The target is a bacterial HTH hxlR-type domain-containing protein.

Here is its sequence: MLERISDKWTLLVVRALGNGPLRFNALKREVGGVSQKMLASTLRGLEENGFVLRTVTQDMPPMVEYALTDLGRDFGNPVQTFADWVIRNSERIEASRAAYAERRSVR

And here is the starting nanobody, numbered sequentially along the chain: QLQLVESGGGLVQAGGSMRLSCAASGSGKTYYSGWHRQAPGKQRELVAAIFDGGTYYDDSVKGRFTISRDNTKNTVYLQMNSLKVEDTAVYYCARIVESPKENLNYWGQGTQVTVSS

Here is the predicted structure of the unmutated complex.
Amino acid sequence: MLERISDKWTLLVVRALGNGPLRFNALKREVGGVSQKMLASTLRGLEENGFVLRTVTQDMPPMVEYALTDLGRDFGNPVQTFADWVIRNSERIEASRAAYAERRSVR
Amino acid sequence: QLQLVESGGGLVQAGGSMRLSCAASGSGKTYYSGWHRQAPGKQRELVAAIFDGGTYYDDSVKGRFTISRDNTKNTVYLQMNSLKVEDTAVYYCARIVESPKENLNYWGQGTQVTVSS
């Protein structure tokens, strides 16, 4: 279970839906760098796990939108906390990566 | 058929209060009710939501906005206190309703909220 719900695309999709329902192409743009096939697979898994609802709008023509469930929104809280930590520490992480690369290049 | 009608918007001075209403005509088991807003040139964003498991608030409105519902009137409310110029937007209500075949997502037409300094 943890492996399935903690993969990159699952986390990014849940975070992207935090601002409300999105259509597939809008979600693909918001997540970025995800193929159509991978996004469709990720959304199917999120539906199976009870994090996402596939809904149909009353527009003309009707459009499909994906929205977080109660459980999906609750999951979104720890996801956001994790993302916030990464953002706050990104310079420190990048500095470590640069120092590592420098040490290896001297050899 | 479900129809959502927002009301209660208008012009208000910064620091003031306003209450939005979203009345639904029709019936169906509501899974989710939410208030969204869209400022000029920005994407629509979720402001507050109410569902069986509780409520959600965007960080920018926590402590200032309260979402509530009155099931006897089939109406969802957004109480907005300590309003800021940044709260200026068109506010939309949305509902997700269960149906035999699929989940239906209904959106209102929107109501303008303008906060002047």
């Amino acid at each position: 279970m943890l492996e399935r719900i903690s993969d990159k695309w699952t986390l990014l999709v849940v975070r992207a839906l935090g601002n409300g329902p999105l259509r597939f192409n809008a979600l693909k743009r918001e997540v970025g760098g995800v193929s159509q096939k991978m996004l469709a697979s990720t959304l199917r898994g999120l539906e199976e796990n009870g994090f996402v609802l596939r809904t149909v709008t009353q527009d003309m023509p009707p459009m499909v939108e994906y929205a977080l469930t109660d459980l999906g929104r609750d999951f979104g809280n720890p996801v956001q906390t994790f993302a916030d930590w990464v953002i706050r520490n990104s310079e420190r992480i990048e500095a470590s990566r640069a120092a590592y690369a420098e040490r290896r290049s001297v050899r | 058929q479900l129809q959502l009608v927002e009301s209660g918007g208008g012009l208000v001075q910064a620091g003031g209060s306003m209450r939005l209403s979203c009345a639904a005509s029709g019936s169906g088991k509501t899974y989710y009710s939410g208030w969204h807003r869209q400022a000029p040139g920005k994407q629509r964003e979720l402001v507050a939501a109410i569902f069986d498991g509780g409520t959600y608030y965007d960080d920018s409105v926590k402590g200032r906005f309260t979402i509530s519902r009155d099931n006897t009137k089939n109406t969802v409310y957004l109480q907005m206190n300590s309003l800021k110029v940044e709260d200026t937007a068109v506010y939309y209500c949305a509902r997700i309703v269960e149906s035999p075949k699929e989940n239906l997502n209904y959106w209102g037409q929107g109501t303008q909220v303008t906060v002047s300094s």

Every structure and binding outcome that follows is a computer prediction, not a measurement.

The first trial makes two replacements in the binder, G53K and Y106N. G53, in CDR2, hydrogen-bonds through its backbone to target D70, while Y106, in CDR3, rests against target Q58. Once assessed, the variant is predicted to perform about like its parent, the best design so far. K53 only grazes target D70, but N106 still lies against target Q58. Nearby, binder F51 and N103 gain packing while N105 loses some, so gains and losses may cancel. We keep the starting design.

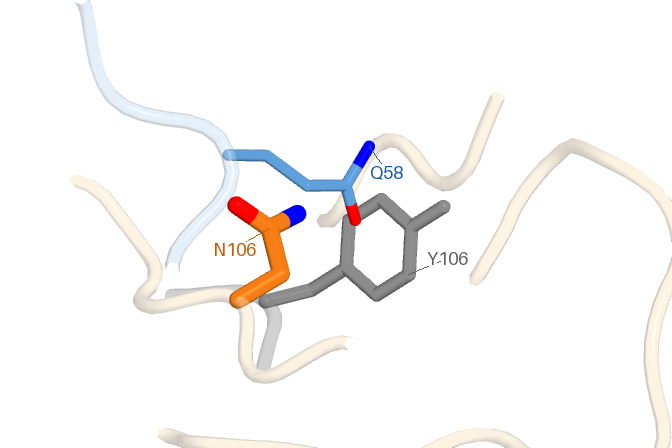
Y106N beside target Q58, with the old side chain in gray, the new one in orange and the target in blue. These views use one predicted model apiece and draw its polar contacts as dashes; the description keeps to bonds found in a majority of the models.

The second trial is N105S, in CDR3. The asparagine hydrogen-bonds to target T55 and E65, leans on T57, and pairs its backbone with those of V56 and Q58. In our computational screen, N105S is predicted to strengthen binding. Serine keeps the bond to target T55 and the backbone pairing with V56, adds a side-chain bond to the V56 backbone, and gives up the rest. A shorter polar side chain probably fits more comfortably against this strand of the target. This variant becomes the parent.

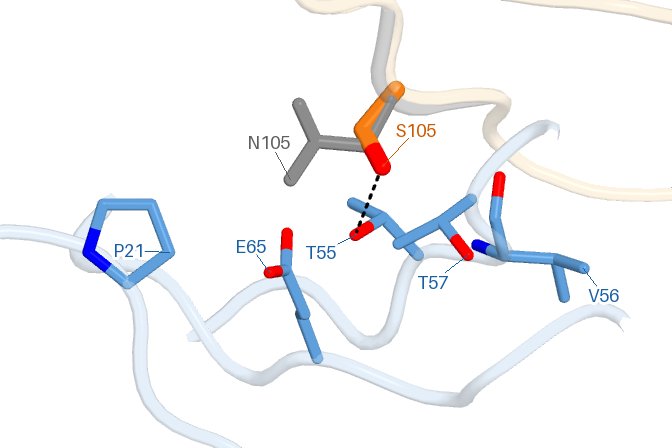
N105S among target P21, T55, V56, T57 and E65.

Two residues back, we have N103S. Binder N103 lies against target T55, pairs its backbone with V56, and reaches the backbone of R54 with a side-chain hydrogen bond. The change seems to hurt predicted binding badly. Serine holds on to target T55 and V56 but loses the bond to R54, likely because it is too short. So the same replacement has opposite effects at two positions in one loop, and N103 stays.

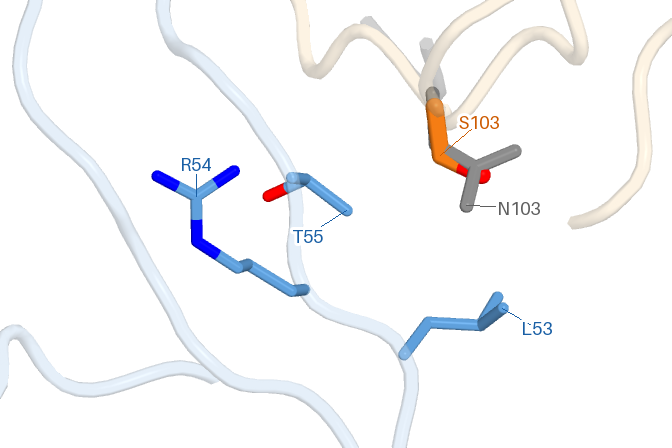
N103S against target L53, R54 and T55.

Next come S105F and Y106F together. In the parent, S105 hydrogen-bonds to target T55 and V56, and Y106 sits against target Q58. On assessment, this binder is predicted to fall far short of the parent, and it has no reliable placement on the target. I suspect a phenyl ring is too bulky for the serine's place, and it cannot make the hydroxyl's bonds, but we cannot separate the two replacements.

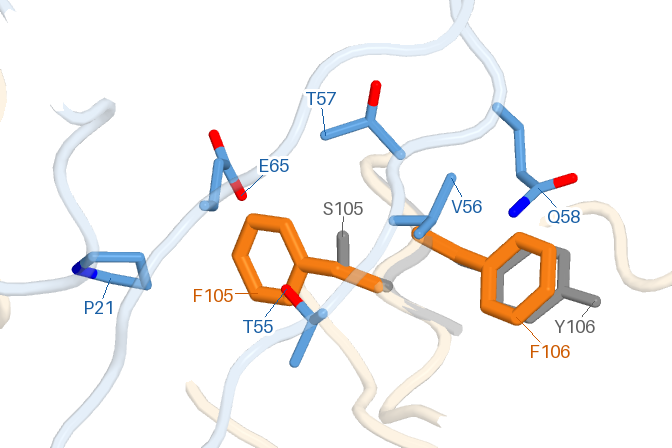
S105F and Y106F laid onto the parent's pose, near target P21, T55 to Q58, and E65.

Now consider Y31F with E102R. Y31, in CDR1, touches target L53 and T69 and hydrogen-bonds to the backbone of D70. E102, in CDR3, rests on target V56. The screen predicts much weaker binding, with no trustworthy bound structure. Phenylalanine lacks the hydroxyl for that hydrogen bond, and arginine reverses a charge beside the strand carrying target R54. Either or both could be responsible, and neither is kept.

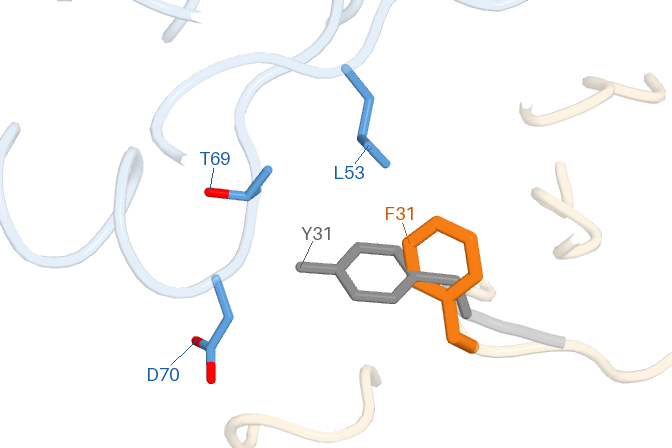
Y31F laid onto the parent's pose, with target L53, T69 and D70.

The sixth trial combines Y56N and S105A. Binder Y56, in CDR2, lies against R73 on a target helix, and binder S105 bonds to target T55 and V56. The pair seems to do serious harm in the prediction, which cannot settle on a binding position. Removing an aromatic ring at one patch and a hydroxyl at another may loosen both, though the share of each is unknown.

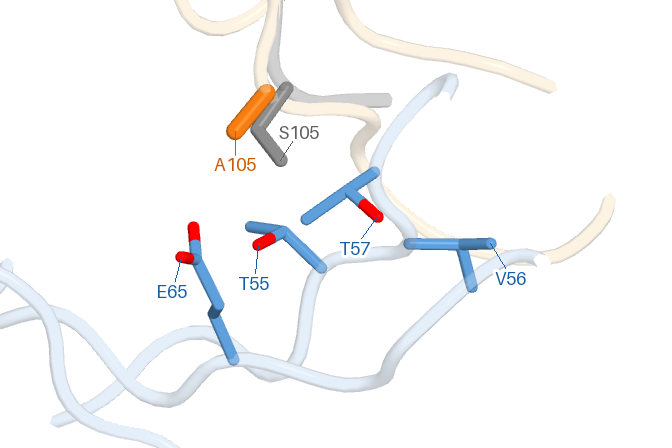
S105A laid onto the parent's pose, with target T55, V56, T57 and E65.

We turn to F51N with L104E. F51, in CDR2, presses against target T69, D70 and R73, whereas L104, in CDR3, only brushes target V56 and Q58. When assessed, the variant is expected to underperform the parent by a wide margin, and its pose is too uncertain to read. The lost ring is the more obvious suspect, although this trial also introduces a charge.

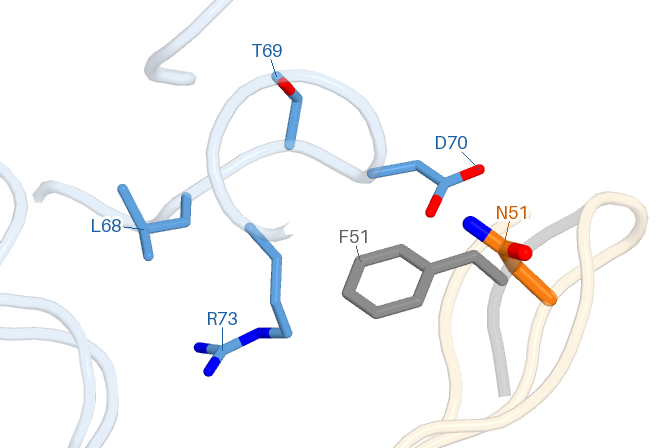
F51N laid onto the parent's pose, near target L68, T69, D70 and R73.

The eighth trial takes F51N alone, changing only the ring that meets target T69, D70 and R73. Our screen predicts that it weakens binding greatly, again without a dependable pose. So this replacement is enough by itself to cause a large loss. A small polar amide probably cannot supply the broad packing surface of phenylalanine.

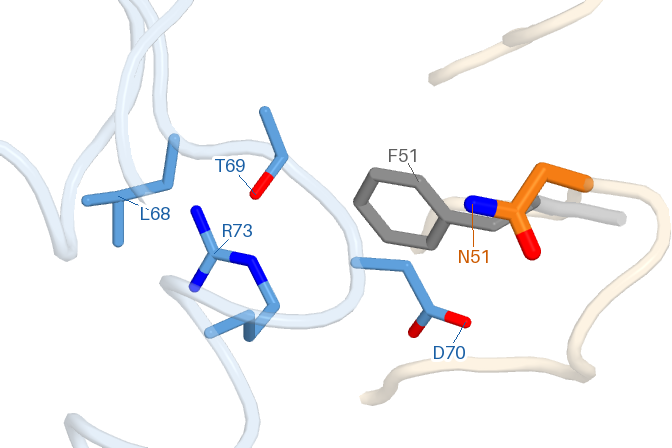
The single replacement F51N on the parent's pose, with target L68, T69, D70 and R73.

Staying in CDR2, we come to G54E. This glycine makes only glancing contact with target D70. The replacement seems to hurt modelled binding severely, and no convincing complex emerges. Glutamate would bring a negative charge toward that aspartate, and the loop may also need glycine's backbone freedom. Both are inferences, but notice that a residue with little contact is not necessarily free to change.

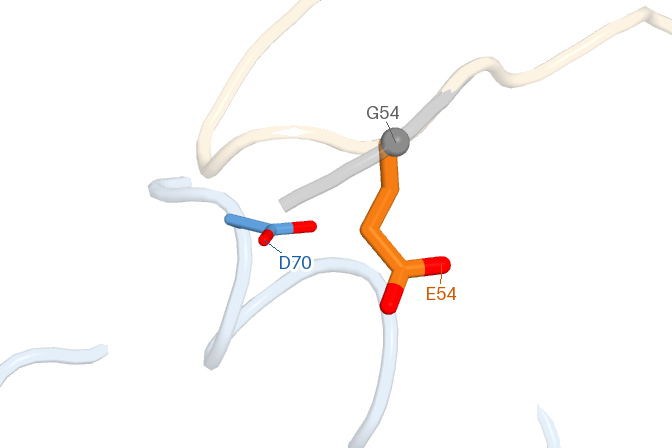
G54E laid onto the parent's pose, beside target D70.

The tenth trial pairs F51N with L104Q, replacing the ring against target T69, D70 and R73 and the leucine that skims target V56 and Q58. Assessed against the parent, this binder is predicted to do far worse, with no clear docking position. All three variants carrying F51N fare poorly, whether position 104 holds leucine, glutamate or glutamine, so we learn little about that position.

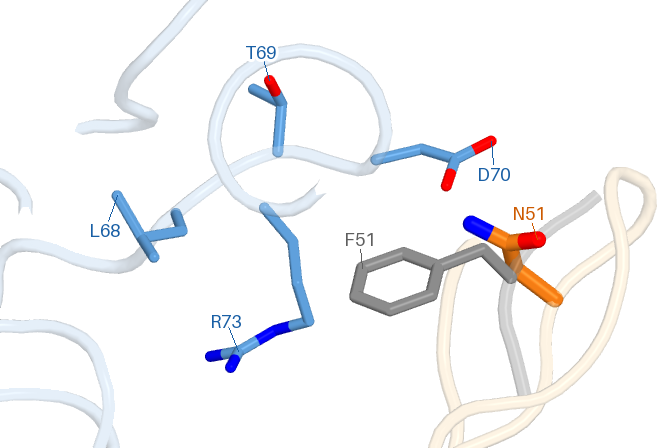
F51N overlaid on the parent's pose, facing target L68, T69, D70 and R73.

Next are Y31N and Y106T. The first tyrosine touches target L53 and T69 and bonds to the D70 backbone, and the second rests on target Q58. In the screen, the pair is predicted to weaken binding. N31 retains only the contact with target L53, while T106 forms a hydrogen bond to target Q58. That new bond apparently does not make up for what the two rings provided, and the parent stands.

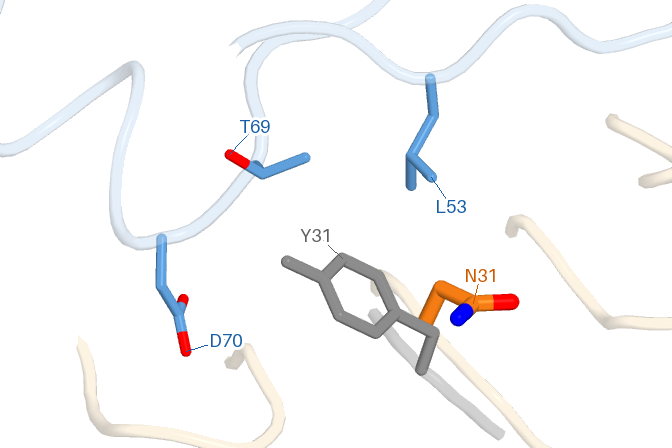
Y31N with target L53, T69 and D70.

Now F51R puts a long, positive side chain where the ring meets target T69, D70 and R73. This change seems to cost a great deal of predicted binding. The arginine lies against target D70 and R73 and even forms a salt bridge with D70. But it loses target T69 and brings its charge close to the positive R73, so repulsion and poorer packing plausibly outweigh the salt bridge.

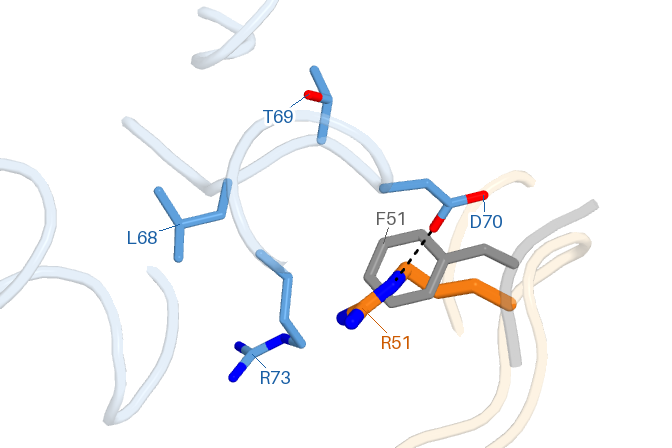
F51R among target L68, T69, D70 and R73.

The thirteenth trial makes S33T in CDR1 and E98L in CDR3. Neither original residue has a steady contact with the target. On assessment, the binder is predicted to outperform the parent. T33 still has no steady contact, but L98 now settles against target L53. Binder Y31 gains a hydrogen bond to target D70, while binder F51 loses target R73 and binder G53 loses its bond to D70. The hydrophobic meeting of two leucines is an appealing explanation, though this trial alone cannot assign the credit. Both replacements join N105S in the new parent.

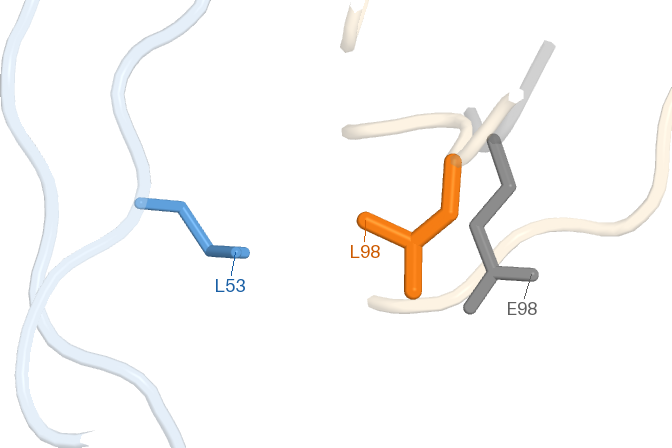
E98L beside target L53.

From that parent comes Y106L, replacing the ring that lies on target Q58. Our screen predicts weaker binding. Leucine still touches that glutamine, and new hydrogen bonds link the backbone of binder L2 to target Q58 and binder S105 to target E65. However, S105 loses its bond to target T55, and binder L98 comes away from target L53. The tyrosine may help position CDR3 as a whole, and it stays.

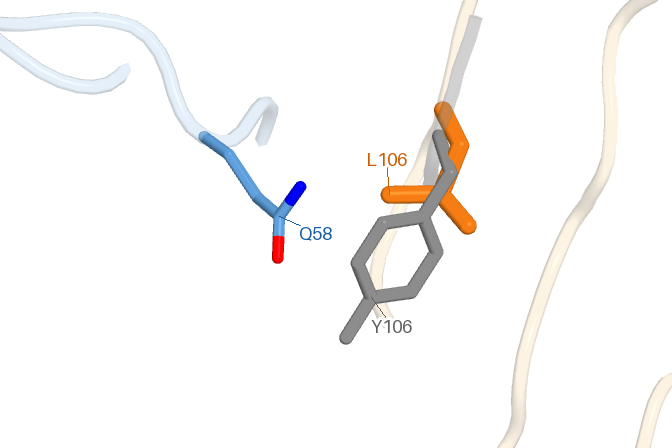
Y106L beside target Q58.

Back in CDR2, Y56Q replaces the tyrosine that leans on target R73. The change seems to hurt in the model. Glutamine hydrogen-bonds to target R73 and the backbone of G18, and binder Y31 and Y32 pick up contacts. Meanwhile, binder F51 loses target T69 and D70, and framework residue L46 loses its backbone bond to target N19. The binder appears to shift, gaining polar contacts at the expense of more useful ones.

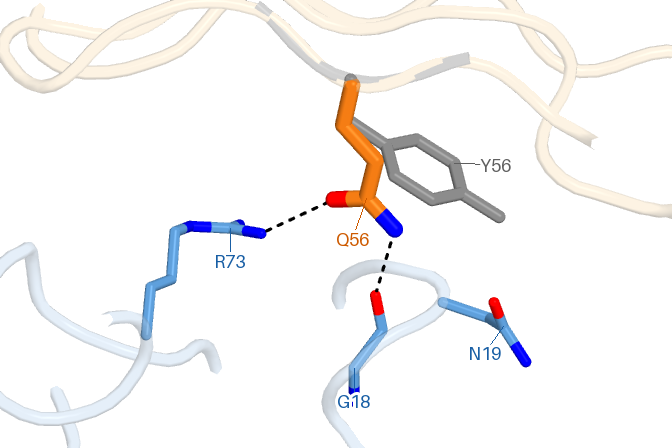
Y56Q with target G18, N19 and R73, the old binder laid onto the new pose.

The sixteenth trial, Y56N, gives the same position against target R73 a shorter amide. Once assessed, this binder is expected to underperform the parent. Asparagine still touches that arginine, and binder S105 gains a bond to target E65, so the contacts do not explain the loss. Perhaps a broad ring simply covers arginine better.

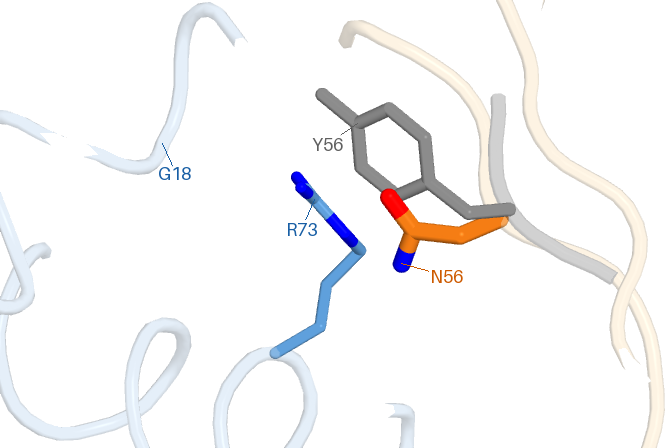
Y56N with target G18 and R73.

Then we have F51K with Y106L. In this parent, F51 sits against target T69 and D70, and Y106 against target Q58. The screen predicts a steep drop in binding, and the variant cannot be placed with confidence. Y106L alone costs less, which suggests that lysine adds damage of its own. Like arginine, it removes the ring and could bring positive charge near target R73.

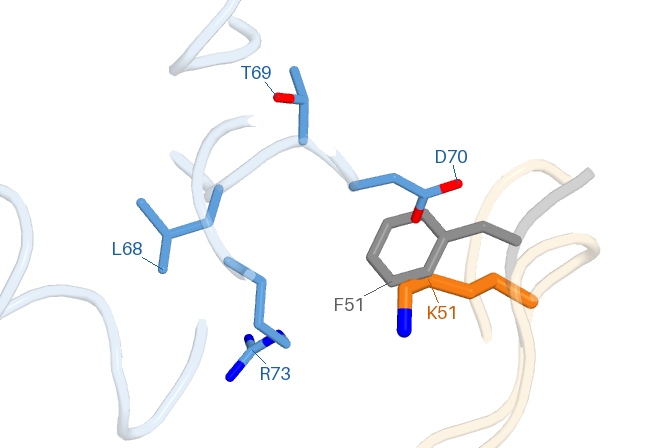
F51K with target L68, T69, D70 and R73.

The eighteenth trial combines Y56T and L98I, at the positions touching target R73 and L53 respectively. Together they seem to lower predicted binding. Both contacts survive, binder F51 regains target R73, and binder S105 bonds to target E65, so no missing contact accounts for the result. These side chains, both branched close to the backbone, may fit less closely, but their effects are not separated.

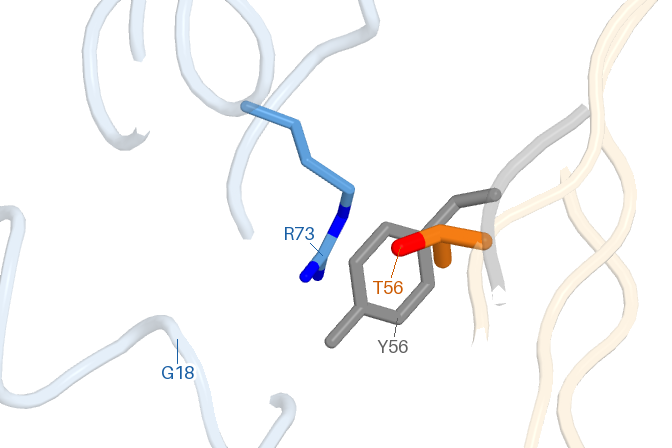
Y56T with target G18 and R73.

Now take Y56N with L98E, changing the tyrosine on target R73 and the leucine on target L53. Assessed together, they are predicted to leave the binder far behind the parent. N56 still touches target R73, but E98 has no lasting contact with the target. Because Y56N alone gives a smaller loss, the comparison supports a real contribution from L98 in the model, probably through hydrophobic packing.

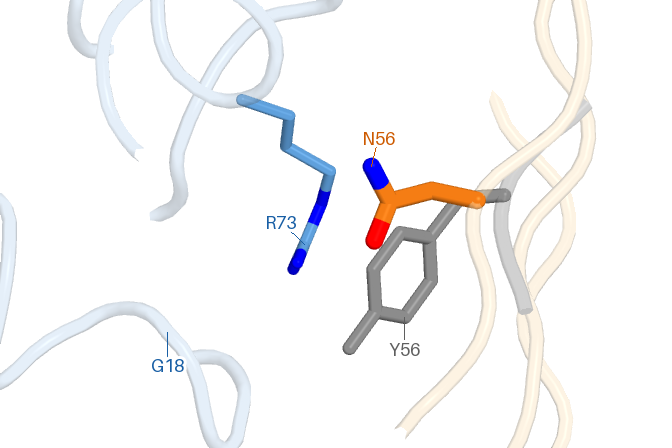
Y56N shown near target G18 and R73.

The best design overall is therefore the one from the thirteenth trial, carrying S33T, E98L and N105S. It ranks far above the start in predicted binding, and its modelled interface is moderately confident.

Here is its sequence: QLQLVESGGGLVQAGGSMRLSCAASGSGKTYYTGWHRQAPGKQRELVAAIFDGGTYYDDSVKGRFTISRDNTKNTVYLQMNSLKVEDTAVYYCARIVLSPKENLSYWGQGTQVTVSS

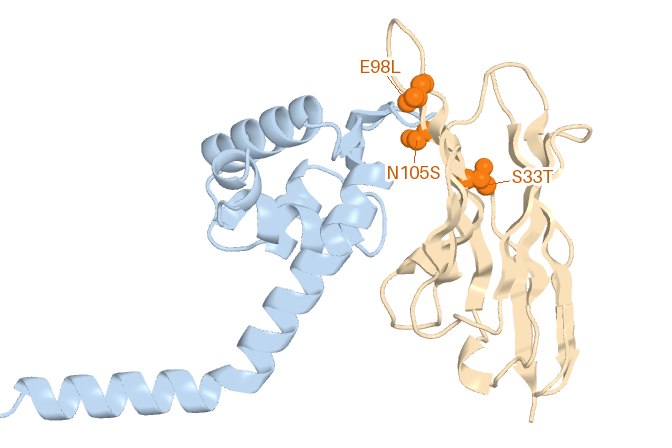
The whole final complex, with the target in pale blue, the binder in pale orange and the side chains that differ from the start as orange spheres.

So what does this target want from a binder? Along its strand from L53 to V56, the predictions favor a CDR3 that pairs backbone to backbone and carries side chains of the appropriate length. That means asparagine at binder position 103 to reach the backbone of target R54, a small serine at 105 to bond with target T55, and leucine at 98 against target L53. In the final model, binder I96 also rests on target T55 and binder E102 forms a salt bridge with target R54. The framework adds H36 and W107 on target P21, and L46 on target N19, although no trial isolates these supporting contacts.

Elsewhere, the predictions favor aromatic residues on the binder: F51 against target T69 and D70, Y56 against target R73, and Y106 against target Q58. They also lean toward Y31, with its hydrogen bonds to target D70, though it changes only in paired replacements. They disfavor polar or positive side chains at binder position 51, glutamate in place of G54 or L98, a shorter residue at 103, and amides in place of Y56. On this surface, a new hydrogen bond or salt bridge is generally not predicted to repay the loss of a well-placed ring.